Engineer: The target is a deazaflavin-dependent oxidoreductase of the nitroreductase family, from Saccharomonospora viridis.

Target sequence: MKRRLYGGGRPRAFMRMLNRCDAWHYTSGILVPRHAATLTVVGRHTGRLIFVPVVVTEYNGRCFLVSMLGSEANWVRNIRAAHGHAVLHRHGRHVNVVLTEIPVEQRAPILRRYLDIAPGARPHIPVDRRAPLARFAAIAHRYPVFRID

Starting minibinder: SEDEEQISILKERAYKIAEVVAFMPTAKFPDKAEELQEKINDVLSGEYEDLDEALEDYEDMMDAAEELLEAIKNQ

Here is the predicted structure of the unmutated complex.
């Protein structure tokens, strides 16, 4: 256990790590939009908390999460096992939420909006973000969408 | 305590890294993205007694974060 220096300053190791983090953010060049959040769900096998970076998609006054990896995504399996119960960390706040899976027929406009705001998802979904809704409807069954309640 | 406050700061920084990762183009580097996600989970779920324990997990997280970013930038 390291001893702290008298005088009340922060340890050098702590400050070096914060500077390293700042440099990483600067180098990434990514401006984090208001849509970013972290989803917390109980692991279905371990019972431990799992933290997942997610993009909150706003559409028609409601908020949604999209699985760009489909139903095989670990967080989707965990959410289904937890009956939708999770915690969302957004804008510095933790909020208890219930994720309700929406029917395939309602997914297309949300999927298109999701691609517009989440550039990292574009390689995973085989439809251009400017395509007509019919193209999204054709592949919607592959991508679960959850409403945040 | 001062350690408790510093650990809280490290966890808030881990949330900020997770936010950036959500927007990163990780499709070509799924193993590196998974490794970083595991290290983020370690930091956020950790119940640390002192700052040194948190800094060890945080360093592993930053190693993974830097490897992912380098891979993306060099493609």

Analyst: All structures and binding effects here are computed predictions, not laboratory measurements.

Engineer: What do L55M and A65D do to the binder?

Analyst: The predicted effect is strongly negative, so the starting design stays. In helix 3, L55 lies against the target's A13, F14 and M17, while A65 touches target W24 and hydrogen-bonds to it through the backbone. The variant has no reliable modelled placement. A charge beside that aromatic ring may be costly, but either swap could be responsible.

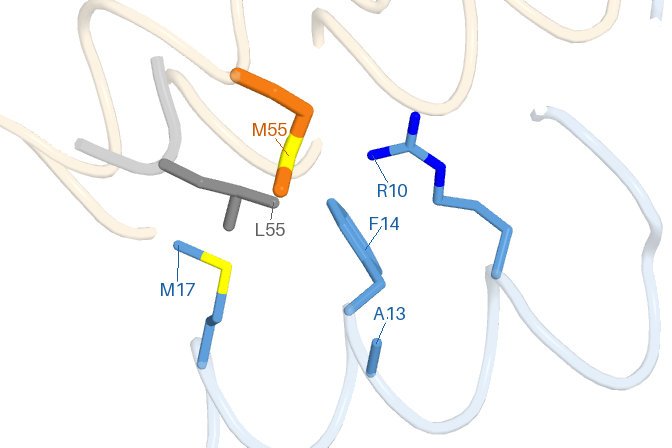
L55M near target R10, A13, F14 and M17, with the old side chain gray, the new one orange and target residues blue. The close-ups each come from a single predicted structure, whose polar contacts are dashed; only those that persist from model to model count as bonds in the text.

Engineer: What about Q6M, in helix 1?

Analyst: It is neutral in the prediction and is not kept. Methionine preserves glutamine's contact with target F14 and also reaches R10 and P11, with no evident benefit.

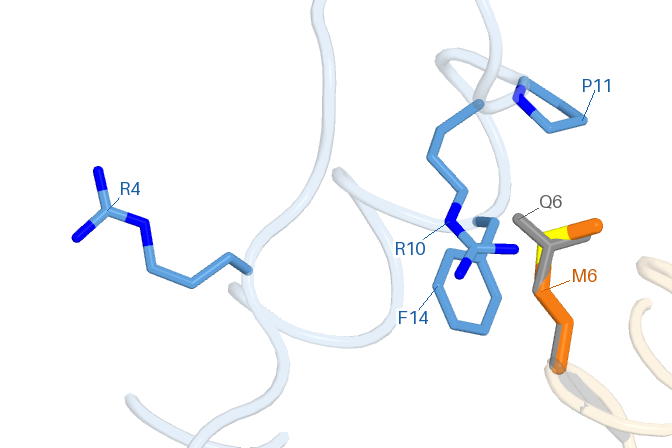
Q6M beside target R4, R10, P11 and F14.

Engineer: And N41S, in helix 2?

Analyst: The predicted effect is strongly positive, making this variant the incumbent. Both side chains touch target F51 and hydrogen-bond to its backbone. Elsewhere, binder A18 gains contact with target P53, so the shorter serine may let the surfaces settle closer while keeping the bond.

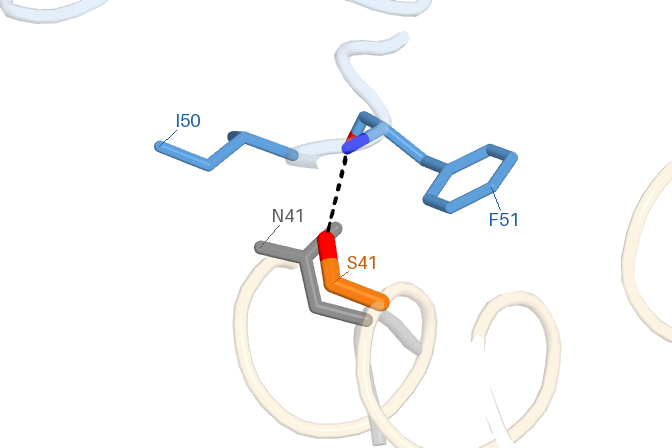
N41S with target I50 and F51.

Engineer: How does A27G fare, in the loop after helix 1?

Analyst: It has a negative predicted effect, and alanine stays. A27 rests against the target's P123 and H124, whereas glycine only grazes H124. Removing the methyl group probably costs packing and may loosen the loop.

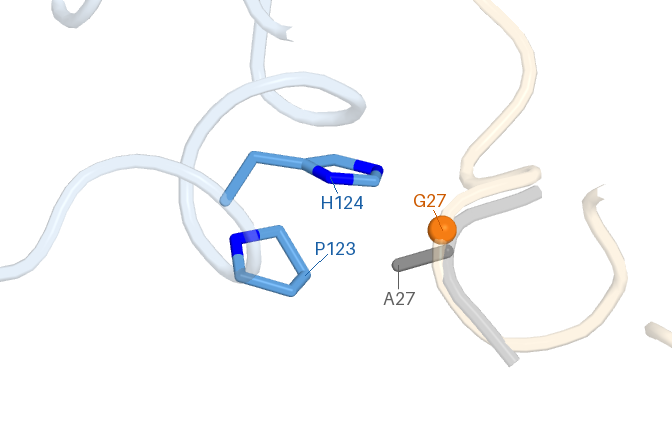
A27G near target P123 and H124.

Engineer: Suppose Y15F comes together with K73S.

Analyst: The prediction is negative, so neither is kept. In helix 1, phenylalanine retains tyrosine's contacts with target T38, F51, H89 and H94, but lacks the hydroxyl that bonds to H94. In helix 3, serine gives up lysine's contact with target T27. This variant cannot separate the two losses.

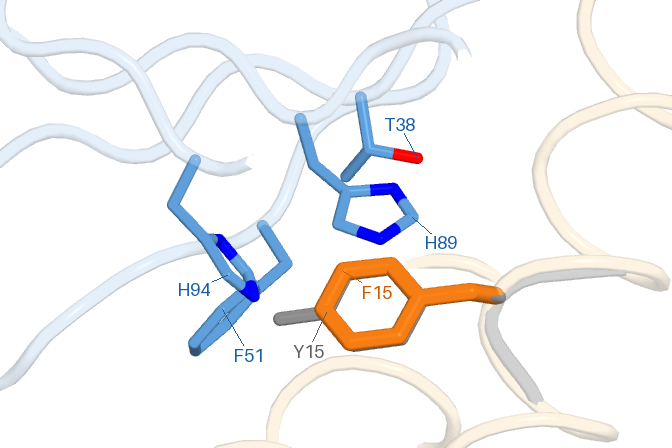
Y15F among target T38, F51, H89 and H94.

Engineer: What happens with R13M, in helix 1?

Analyst: Its predicted effect is negative, and the incumbent stands. Methionine still meets target L18 and C21 but cannot replace arginine's salt bridge to D22, which suggests the charge matters. The binder's I9, A27 and E59 also lose touch with target L18, P123 and M17, respectively.

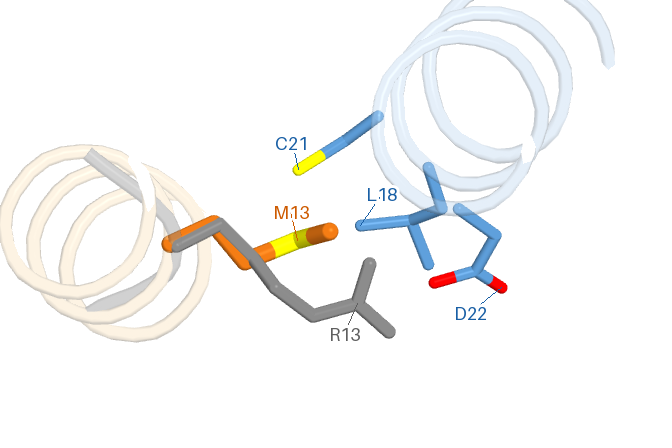
R13M beside target L18, C21 and D22.

Engineer: And V20I, further along that helix?

Analyst: That swap is predicted to be negative, so valine remains. Valine fits among target W24, I30 and V32; isoleucine keeps the first two but trades V32 for H25. Binder V21 gains target W24, while binder M62 leaves target M17. The extra bulk may shift an already snug fit.

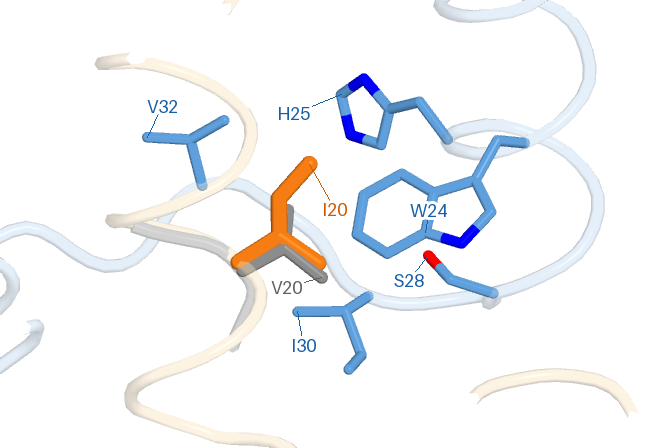
V20I among target W24, H25, S28, I30 and V32.

Engineer: What comes of pairing D3P with A22K, both in helix 1?

Analyst: A large negative effect is predicted, and both are dropped. Proline removes D3's salt bridge to target R10. A22 touches target P53 and V54, whereas lysine touches P53 and V55. Binder Y15, V21 and F23 lose their respective contacts with target F51, P53 and H35. A long, charged side chain may disrupt this nonpolar patch, though proline could contribute too.

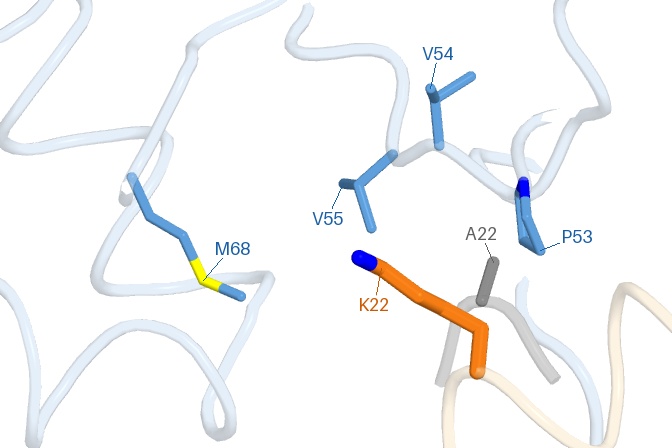
A22K near target P53, V54, V55 and M68.

Engineer: How about A18S in helix 1 with D63E in helix 3?

Analyst: Together they have a positive predicted effect and give the new incumbent. Binder position 18 exchanges contact with target P53 for a hydrogen bond to T38. D63's salt bridge to target R20 dwindles to a glancing contact with glutamate, and binder M62 loses target M17. The new bond is a plausible cause, but the pair alone cannot establish that.

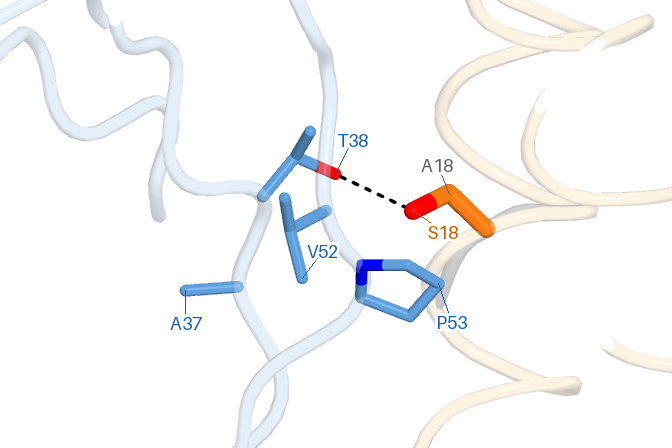
A18S with target A37, T38, V52 and P53.

Engineer: What if S18A restores alanine while E63 stays?

Analyst: The predicted effect is negative, so serine is retained. Alanine recovers target P53 but forfeits the bond to T38. This isolates serine's contribution and suggests that a hydroxyl partner for the threonine is worth more than a small nonpolar contact.

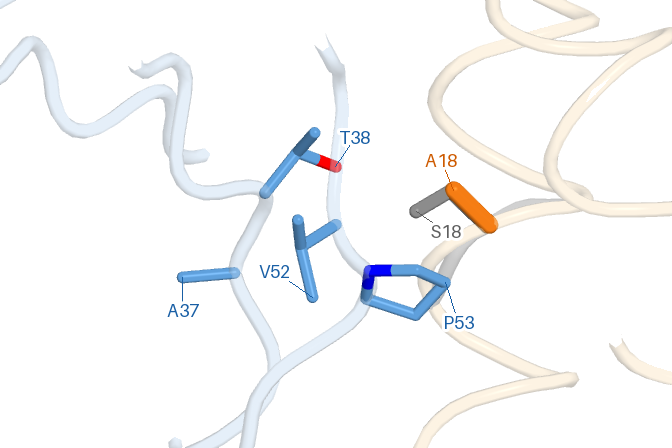
S18A with target A37, T38, V52 and P53.

Engineer: What does I40L do in helix 2?

Analyst: It comes out positive in the prediction and joins the incumbent. Isoleucine has no consistent contact with the target, while leucine reaches its P53, perhaps because it branches further from the backbone. Binder V21 also gains target W24, although binder A27 loses target P123.

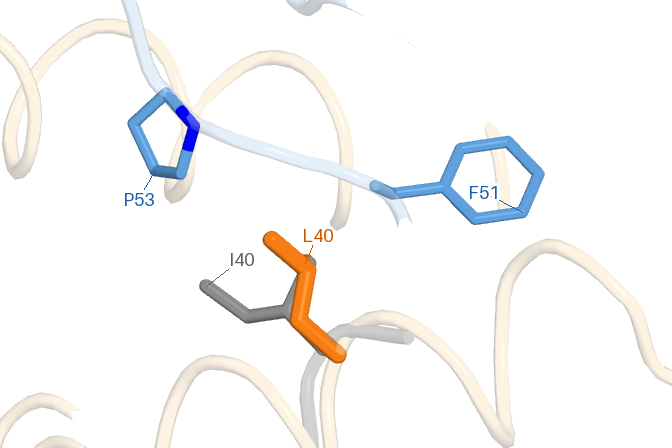
I40L beside target F51 and P53.

Engineer: And L44M, one turn along?

Analyst: Here the predicted effect is negative, and leucine stays. Either residue touches target F51, but with methionine, binder S45 loses that ring and binder D52 loses its salt bridge to target R10. Branched leucine may seat the helix better than flexible methionine, though the contacts leave the cause uncertain.

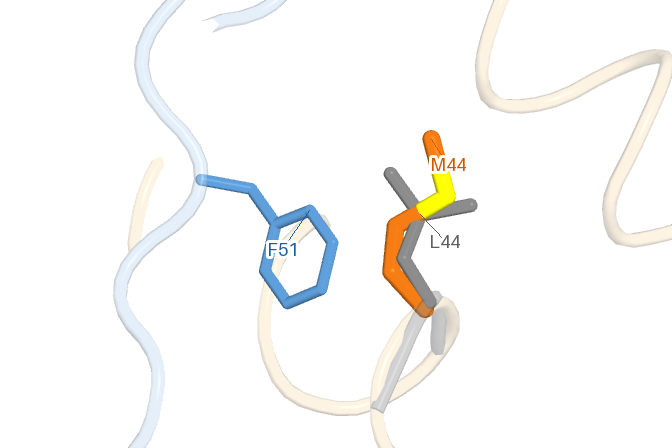
L44M against target F51.

Engineer: How does K73V fare, near the end of helix 3?

Analyst: The prediction is essentially unchanged, so lysine remains. Valine loses both the contact with target T27 and the hydrogen bond to its backbone, and binder D52's salt bridge also goes. This tolerance hints that Y15F was the costly half of the earlier pair, although serine and valine need not behave alike.

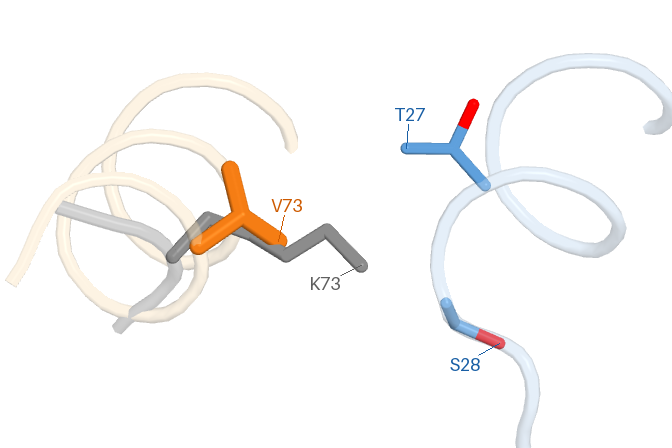
K73V near target T27 and S28.

Engineer: What about D52W, early in that helix?

Analyst: Its predicted effect is neutral, leaving the incumbent in place. Aspartate touches target R10 and pairs with its charge; tryptophan instead spreads across target L5, G9, R10 and A13. The new packing may offset the lost salt bridge, or neither may matter much.

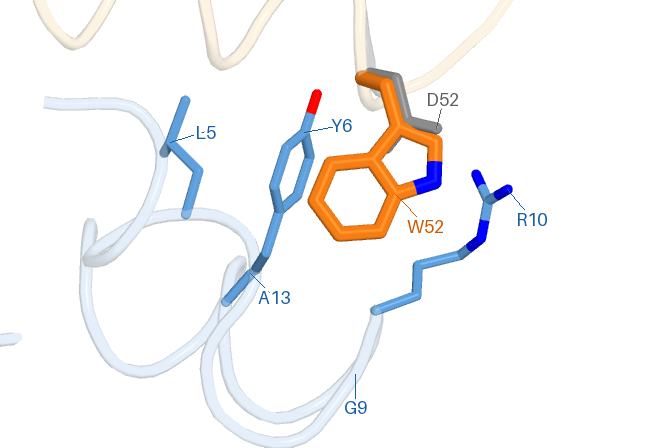
D52W with target L5, Y6, G9, R10 and A13.

Engineer: And Q6W, back in helix 1?

Analyst: No appreciable effect is predicted, so glutamine stays. Tryptophan keeps target F14 and adds R4 and P11, while binder D52 loses its salt bridge. As with methionine here, covering more of the target's N-terminal region seems to earn little.

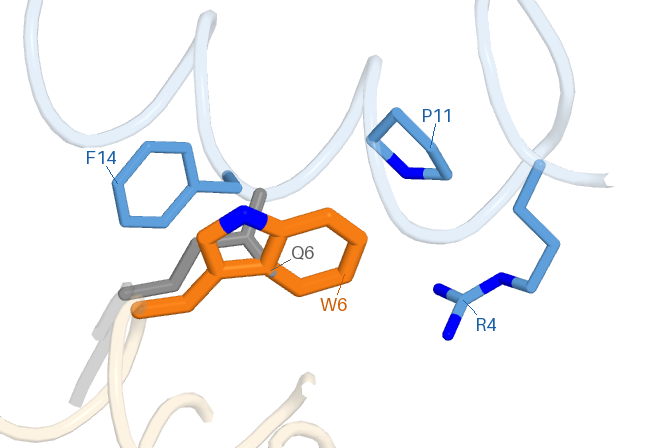
Q6W beside target R4, P11 and F14.

Engineer: What follows from E19L in helix 1 plus L44E in helix 2?

Analyst: The predicted effect is strongly negative, and neither is adopted. L19 keeps glutamate's contacts with target V32 and A36 and adds A37, while E44 still meets target F51. Binder L10 gains target M17, and binder R13 and I17 gain target C21. However, binder Y15 loses target F51 and H94, and binder S18 loses its bond to target T38. Replacing leucine with a charge against an aromatic ring is a plausible cause, but neither swap is isolated.

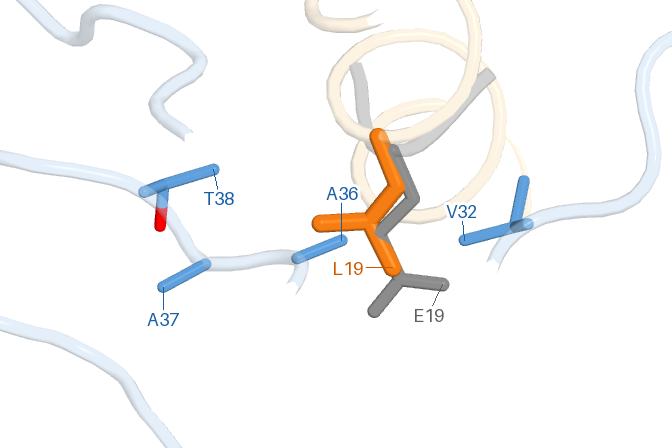
E19L near target V32, A36, A37 and T38.

Engineer: Which design comes out best overall?

Analyst: The one carrying A18S, I40L, N41S and D63E. Their combined predicted effect is strongly positive relative to the start, and the interface is modelled with confidence.

Final sequence: SEDEEQISILKERAYKISEVVAFMPTAKFPDKAEELQEKLSDVLSGEYEDLDEALEDYEDMMEAAEELLEAIKNQ

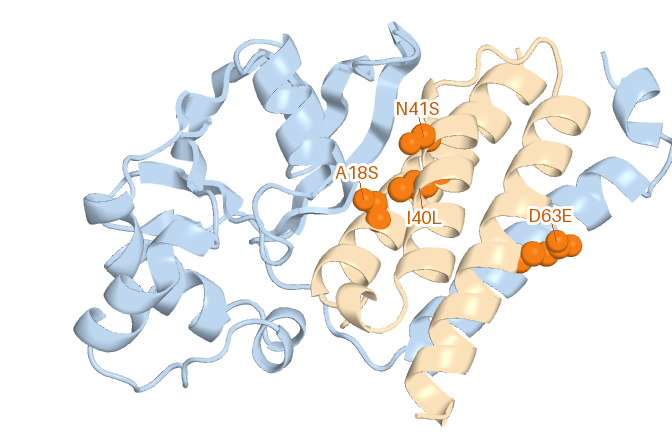
The final complex, with the target pale blue, the binder pale orange and the side chains changed from the start as orange spheres.

Engineer: So what does this target want from a binder?

Analyst: Along the target strands bearing T38, F51 and P53, the predictions favor small hydrogen-bonding serines at binder positions 18 and 41, with leucines at 40 and 44. Tyrosine at 15 and alanine at 22 look worth keeping, though that evidence comes from paired swaps. E63 is carried along without a demonstrated benefit of its own.

Elsewhere, they favor arginine at 13 opposite target D22, valine at 20 against target W24, I30 and V32, and alanine at 27 beside target H124. The binder's F23, M62 and L69 also make broad modelled contacts, but no variant probes them.

The predictions discourage extra bulk at 20, glycine at 27 and methionine at 13 or 44. Charges at the nonpolar positions 22, 44 and 65 look risky, since each appears in a strongly negative variant, always alongside another swap. Large hydrophobic residues at 6 or 52 add contact without improving predicted binding.